Engineer: The target is a PIN domain-containing protein from Alphaproteobacteria.

Target sequence: MPNWIVAERAYDLPRNIALLDTNVLIALANPRDGNHEHTVGALDLGEYNWAVPHACLIEAWNMLVGRERRTDLAYALMQWVLTPGQVILVGDAIEPVSAAHTYSQAFKIDLVDASLIDLATRISRECGMHPAVQIATYDTGDFVRFFGRADLSFNVYDMLNTSSTADTD

Starting minibinder: MKHYFFAKIGWERVDGKRILHFDFLAIRVDDDGNVTEEFVADPVSVTIDDDADEDVVARVVSDVKEKFRRRARRILRR

The predicted pose of the binder on its target:
Amino acid sequence: MPNWIVAERAYDLPRNIALLDTNVLIALANPRDGNHEHTVGALDLGEYNWAVPHACLIEAWNMLVGRERRTDLAYALMQWVLTPGQVILVGDAIEPVSAAHTYSQAFKIDLVDASLIDLATRISRECGMHPAVQIATYDTGDFVRFFGRADLSFNVYDMLNTSSTADTD
Amino acid sequence: MKHYFFAKIGWERVDGKRILHFDFLAIRVDDDGNVTEEFVADPVSVTIDDDADEDVVARVVSDVKEKFRRRARRILRR
């Protein structure tokens, strides 16, 4: 059985959670991704309790199947997520979708990023997380620009892969 | 031997000001997967005016990330 967050289960989450953004999931799933080796090593270090947001998982699936044309990798990713003890699968309520839509319109960002910001904020507040929940990502600019908004509570874990020519972001 | 680099980026509001917090972490791992060295740089904090817009926040983050990248490249060269 996968680990699920429903409304009454948010308080059962372990401390020190980091939510994996879509680009981290794709990097993990695809050995040809430029961030693959770094992602595997980083997740293996065990610094956080890694959590997979439902919206990010769906987006990663769609990109692996559609864009990458690698349904085999999408199945492997899903199997990894559903294997007991690997990660926590989070975010499965209608209210998060409604809030994500509101943020998406207000902030002019895509729905998945909005849902991730909303999810991180809700977990941080409802579970009393200190420090606030981390969003682990290769695209920190998508999130840090919202720092200082009073209705949001999240931090960013920058995967900071320096093994590539990516000084140009 | 492999190196992993991370930046933890957070914020808080203190006395009507926004403070951005940056932590740089470098971890060295041997071929067996054992951590052999961990380096944590002195924390960087940047205070931003409460009325600063997204462009200011983005620039501050970009500048600090570039400093961390330069430090990472220095570590890799040794």

Analyst: All structures and binding effects here are computed predictions, not laboratory measurements.

Engineer: Binder F5 rests against target L160, while binder K65 hydrogen-bonds to target T140 and forms a salt bridge with D158. Do F5→D and K65→W improve or worsen binding?

Analyst: They worsen predicted binding greatly. No reliable bound arrangement emerges, so the new contacts are unknown. Placing a carboxylate beside leucine and removing a salt bridge could both be costly.

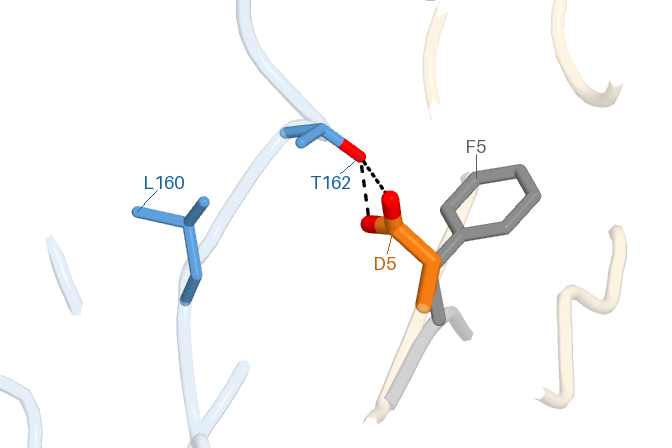
F5→D near target L160 and T162, with the old side chain gray, the new one orange and target residues blue. Each close-up shows one of several predicted models, with close polar atoms joined by dashes; the text counts only contacts that most of the models share.

Engineer: Binder K2 pairs with target E37, and binder L20 lies against target F147. Could K2→R with L20→Q boost affinity?

Analyst: No, predicted affinity falls sharply, and the binder again cannot be placed with confidence. Arginine keeps the positive charge, so I suspect the polar glutamine beside the target's phenyl ring, though neither substitution appears alone.

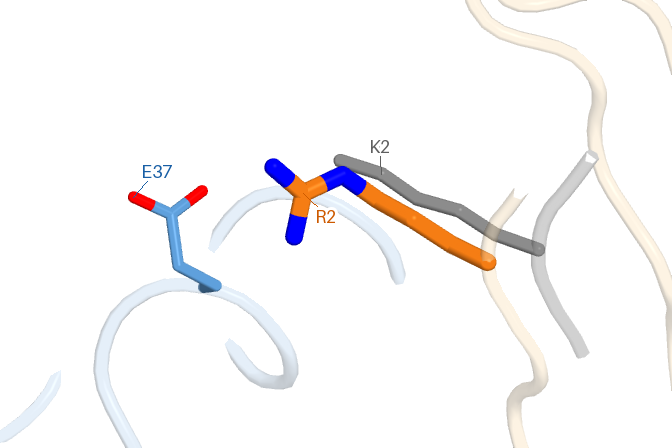
K2→R beside target E37.

Engineer: Binder Y4 covers target H38, G41 and L45, and binder F24 touches target L160. Is binding gained or reduced with Y4→K and F24→Y?

Analyst: Reduced, in the prediction. Binder Y24 still meets L160, but K4 keeps only H38. A flexible lysine probably covers that target helix less well than a broad ring.

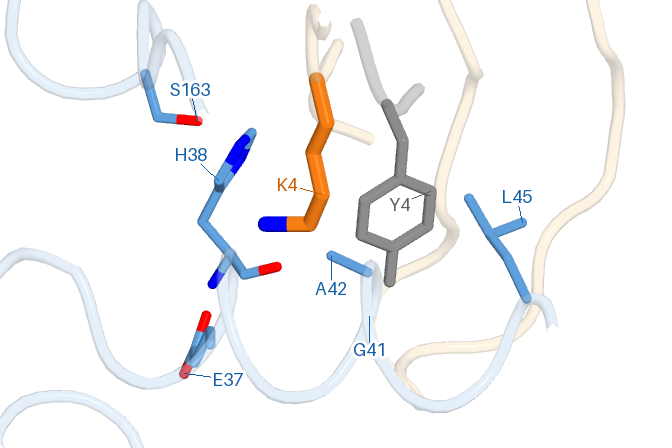
Y4→K with target H38, G41 and L45.

Engineer: On the binder's helix, A72 touches target T162 and R73 has no steady partner. Is the binder improved by A72→S and R73→A?

Analyst: It appears not; predicted binding is about the same. The similarly small serine keeps the T162 contact, and A73 remains unengaged, which may explain the tolerance. The starting sequence remains the best design so far.

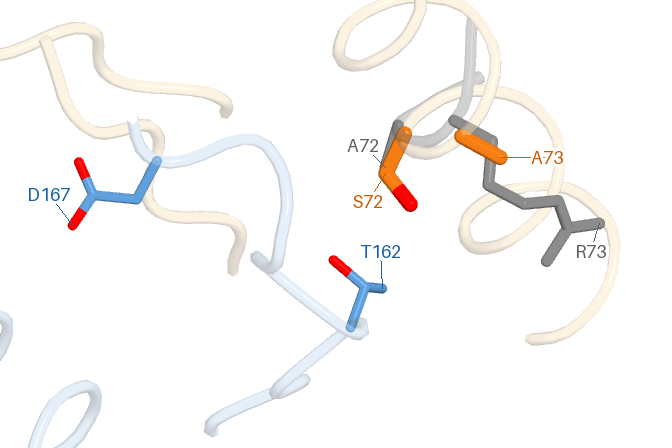
A72→S and R73→A near target T162 and D167.

Engineer: Binder F6, in the first strand, contacts target A42, L45 and Y157. Binder I27, in the second, also meets L45. Suppose F6→P and I27→P are introduced. What happens?

Analyst: Binding is expected to weaken. P6 retains only Y157, P27 has no steady contact, and binder Y4 and F5 lose target L45 and L160, respectively. The prolines probably strip away hydrophobic coverage and, lacking backbone NH groups, may disturb the strands.

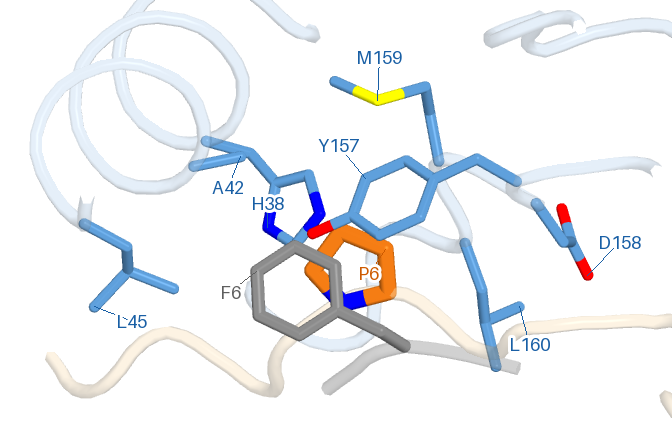
F6→P with target A42, L45 and Y157.

Engineer: Binder F5 touches target L160, and binder W11 lies against target F147 and G148. Do F5→P and W11→Y reduce the binder's hold?

Analyst: No, the modelled hold becomes firmer, making this the best design so far. P5 meets target H38 and hydrogen-bonds to it through the binder backbone. Y11 keeps both contacts and bonds to the backbone of target L152. Binder F6 leaves target A42 and L45, which binder I27 and V35 pick up. Either new bond, or this repacking, could contribute.

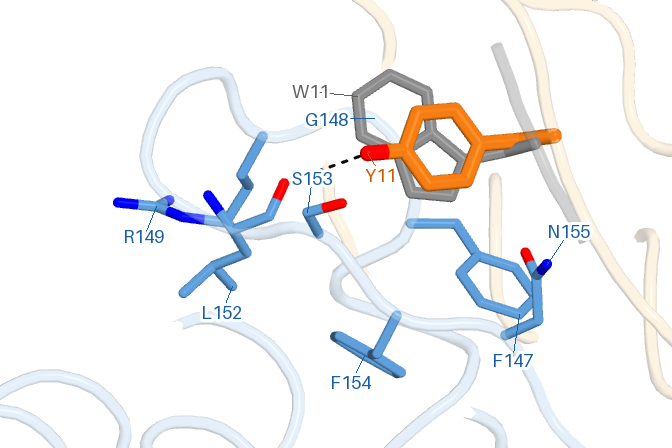
W11→Y with target F147, G148 and L152.

Engineer: With those carried forward, binder Y4 still covers target H38, G41 and L45, and binder R73 bonds to the backbone of target T162. Do Y4→A and R73→H improve or worsen binding?

Analyst: They are predicted to worsen it. A4 only grazes the target helix, and binder V35 loses target L45. H73 touches target A166 and bonds to its backbone, which probably cannot repay the loss of the tyrosine ring.

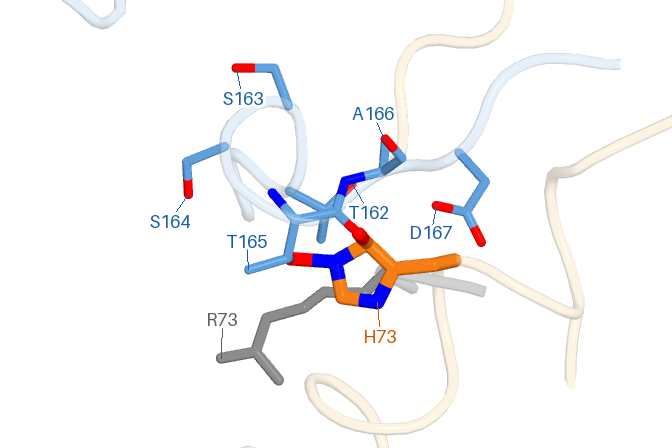
R73→H near target T162 and A166.

Engineer: Binder K8 brushes target Y48, Q134 and V156, and binder R18 bonds to the backbone of target F147. Could K8→E with R18→P boost affinity?

Analyst: No, computed affinity drops. E8 hydrogen-bonds to Y48 and contacts target Y157, but P18 has no steady partner. Binder R13 also loses its bond to the backbone of target G148, and binder P5 its bond to target H38. Releasing the target's F147 loop is a plausible cause.

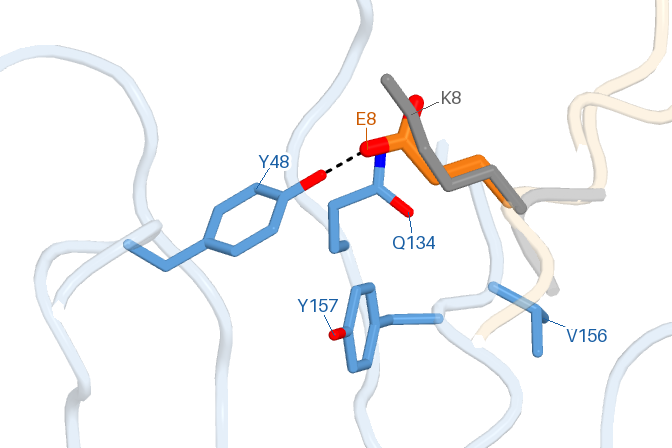
K8→E among target Y48, Q134, V156 and Y157.

Engineer: Binder I9 touches target F147 and pairs backbones with V156, while binder V61 meets target V144. Is binding gained or reduced with I9→V and V61→W?

Analyst: Reduced, according to the prediction. V9 keeps both interactions and adds V144, while W61 spreads over target T140, G141, V144 and D158. However, binder K65 loses its bonds to T140 and D158, suggesting that the bulky ring displaces useful polar interactions.

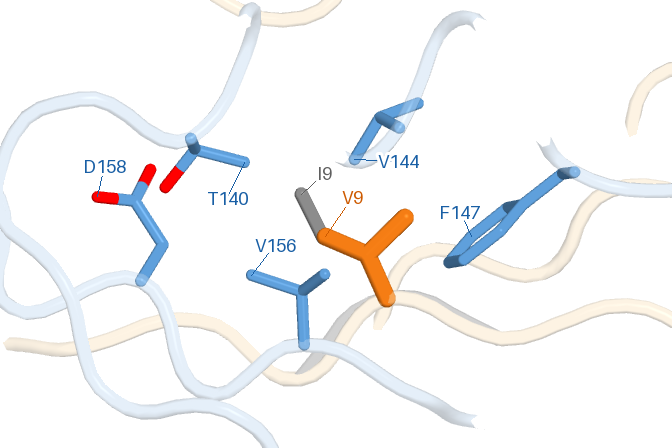
I9→V with target V144, F147 and V156.

Engineer: Binder F24 now has no steady target contact, and A58, on the binder's helix, just reaches target R145. Is the binder improved by F24→L and A58→L?

Analyst: It appears so; predicted binding improves, and both join the best design so far. L24 skims target L160, while L58 settles against target G141 and R145. Leucine may fill spare room beside the glycine and the arginine's hydrocarbon stem, although its share of the gain is not isolated.

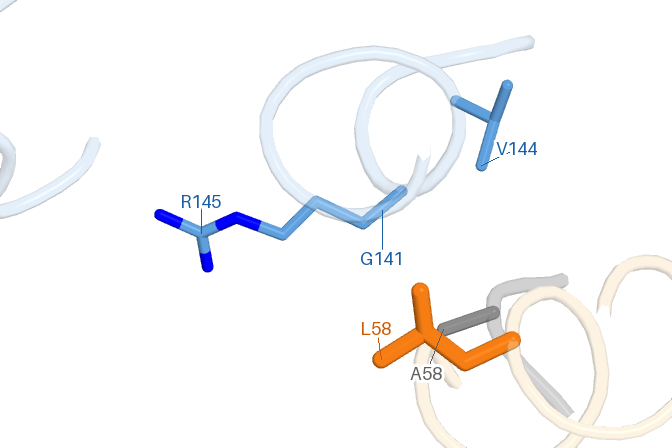
A58→L against target G141, V144 and R145.

Engineer: Binder K65 forms a salt bridge with target D158 and touches L160, and binder R69 lies on target L160 and T162. What would K65→R and R69→W do?

Analyst: They would weaken modelled binding. R65 keeps its contacts and adds a salt bridge to target D167, while W69 adds target N161. These contacts do not explain the decline.

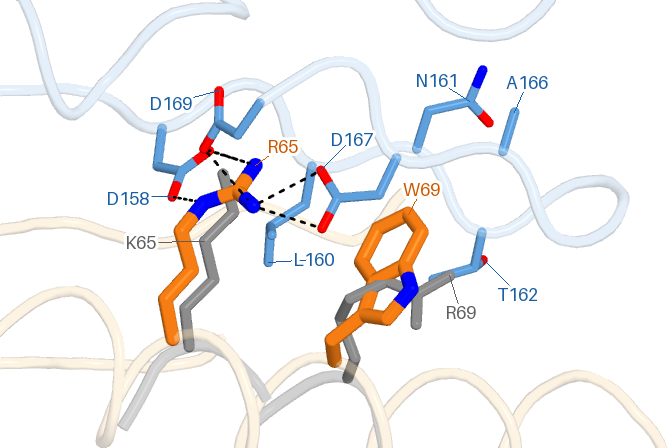
R69→W and K65→R near target D158, L160, N161, T162 and D167.

Engineer: In the binder's third strand, V35 touches target L45, and the binder's own E37 sits near the like-charged target E47. Do V35→A and E37→K loosen the hold?

Analyst: Yes, the predicted hold is reduced. K37 forms a salt bridge with E47, but A35 scarcely reaches L45. Binder Y11 and E54 also lose bonds to target L152 and R149, respectively. The better charge match apparently cannot offset these losses.

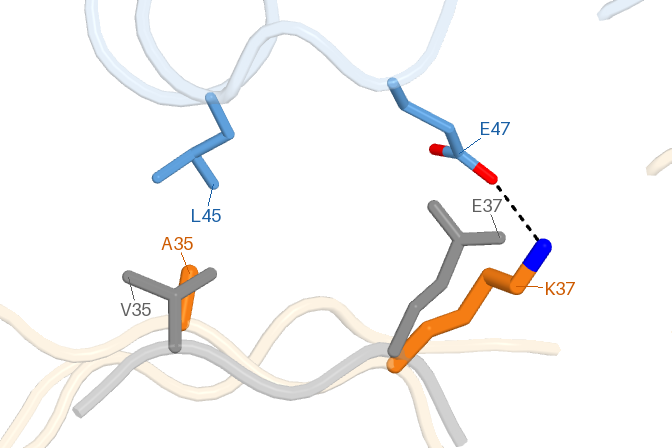
Binder E37→K and V35→A beside target L45 and E47.

Engineer: Binder K8 now contacts target Q134, and binder I27 rests on target A42 and L45. Do K8→N and I27→Q improve or worsen binding?

Analyst: Predicted binding is far worse. N8 hydrogen-bonds to target Y48 and Q134, while Q27 keeps only L45. Binder Y11 and R13 lose their bonds to the target backbone. A polar amide probably suits the hydrophobic A42 and L45 patch poorly, though N8 may share the blame.

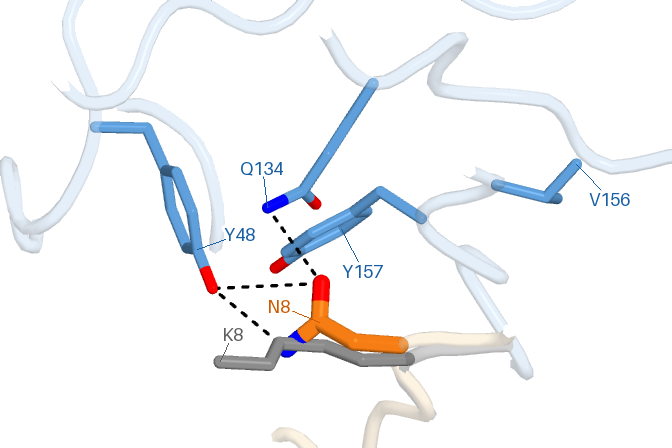
K8→N near target Y48 and Q134.

Engineer: Binder Y4 covers target H38, G41 and L45, and binder E37 still faces target E47. Could Y4→R with E37→M boost affinity?

Analyst: No, it is expected to fall steeply. M37 lies against E47 without repulsion, and binder K8 gains a salt bridge there, but R4 retains only G41. Every replacement of Y4 so far accompanies a decline, which points to its ring, although each comes with a second substitution.

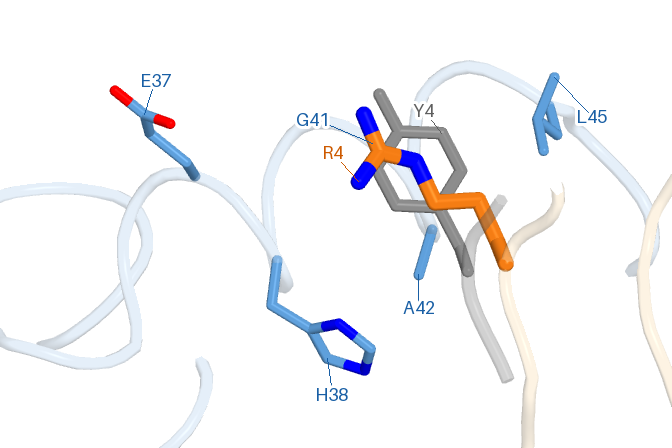
Y4→R with target H38, G41 and L45.

Engineer: Binder Y11 contacts target F147 and G148 and bonds to the L152 backbone, while binder R69 touches target L160 and T162. Is binding gained or reduced with Y11→W and R69→M?

Analyst: Gained, in the prediction, so both are kept. W11 retains F147 and G148 without the L152 bond, and M69 lies along target L160, N161 and T162. Binder A7, R18 and L76 add contacts with target L160, G148 and T162, respectively. Flexible, uncharged methionine may fit that loop well. The return to tryptophan also suggests that the tyrosine's hydrogen bond is dispensable.

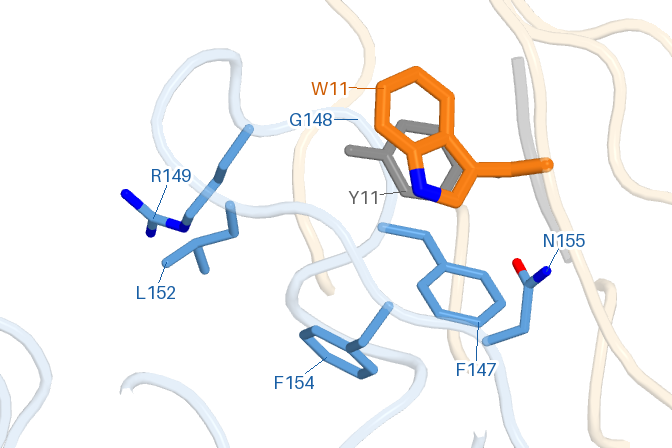
Y11→W with target F147, G148 and L152.

Engineer: Which design is best overall?

Analyst: This last variant, which carries F5→P, F24→L, A58→L and R69→M. It is predicted to bind far better than the start, with a confidently modelled interface.

Final sequence: MKHYPFAKIGWERVDGKRILHFDLLAIRVDDDGNVTEEFVADPVSVTIDDDADEDVVLRVVSDVKEKFMRRARRILRR

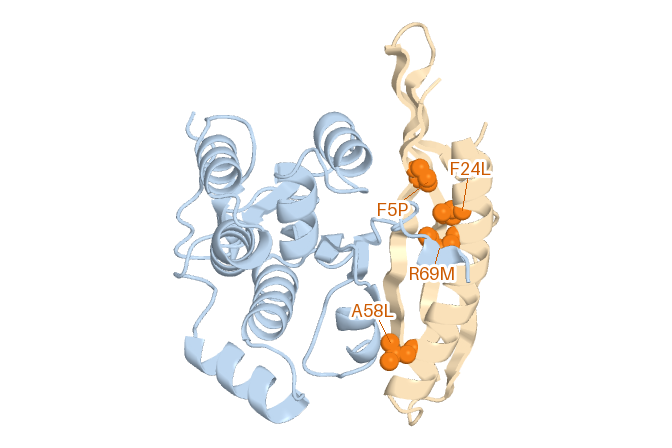
The final complex, with the target pale blue, the binder pale orange and side chains that differ from the start as orange spheres.

Engineer: What does this target want from a binder?

Analyst: The predictions favor a binder strand whose A7 and I9 pair backbones with target D158 and V156, flanked by hydrophobic coverage. On one side, the binder's aromatic Y4 and aliphatic I27 and V35 cover the target helix from H38 to L45. On the other, binder I9, L20 and an aromatic residue at 11 meet target F147, while binder R13 and R18 bond to that loop's backbone.

Along the binder's helix, they favor leucine at 58 and valine at 61 against target G141, V144 and R145, lysine at 65 for target D158, and methionine at 69 along target L160 to T162.

They disfavor small or charged residues at binder position 4, polar replacements at 20 and 27, and tryptophan at 61, 65 or 69. Proline depends on location, accompanying a gain at 5 but losses at 6, 18 and 27. Extra hydrogen bonds or salt bridges often fail to rescue a variant that gives up existing contacts. Because the substitutions come in pairs, each single-position preference remains an inference.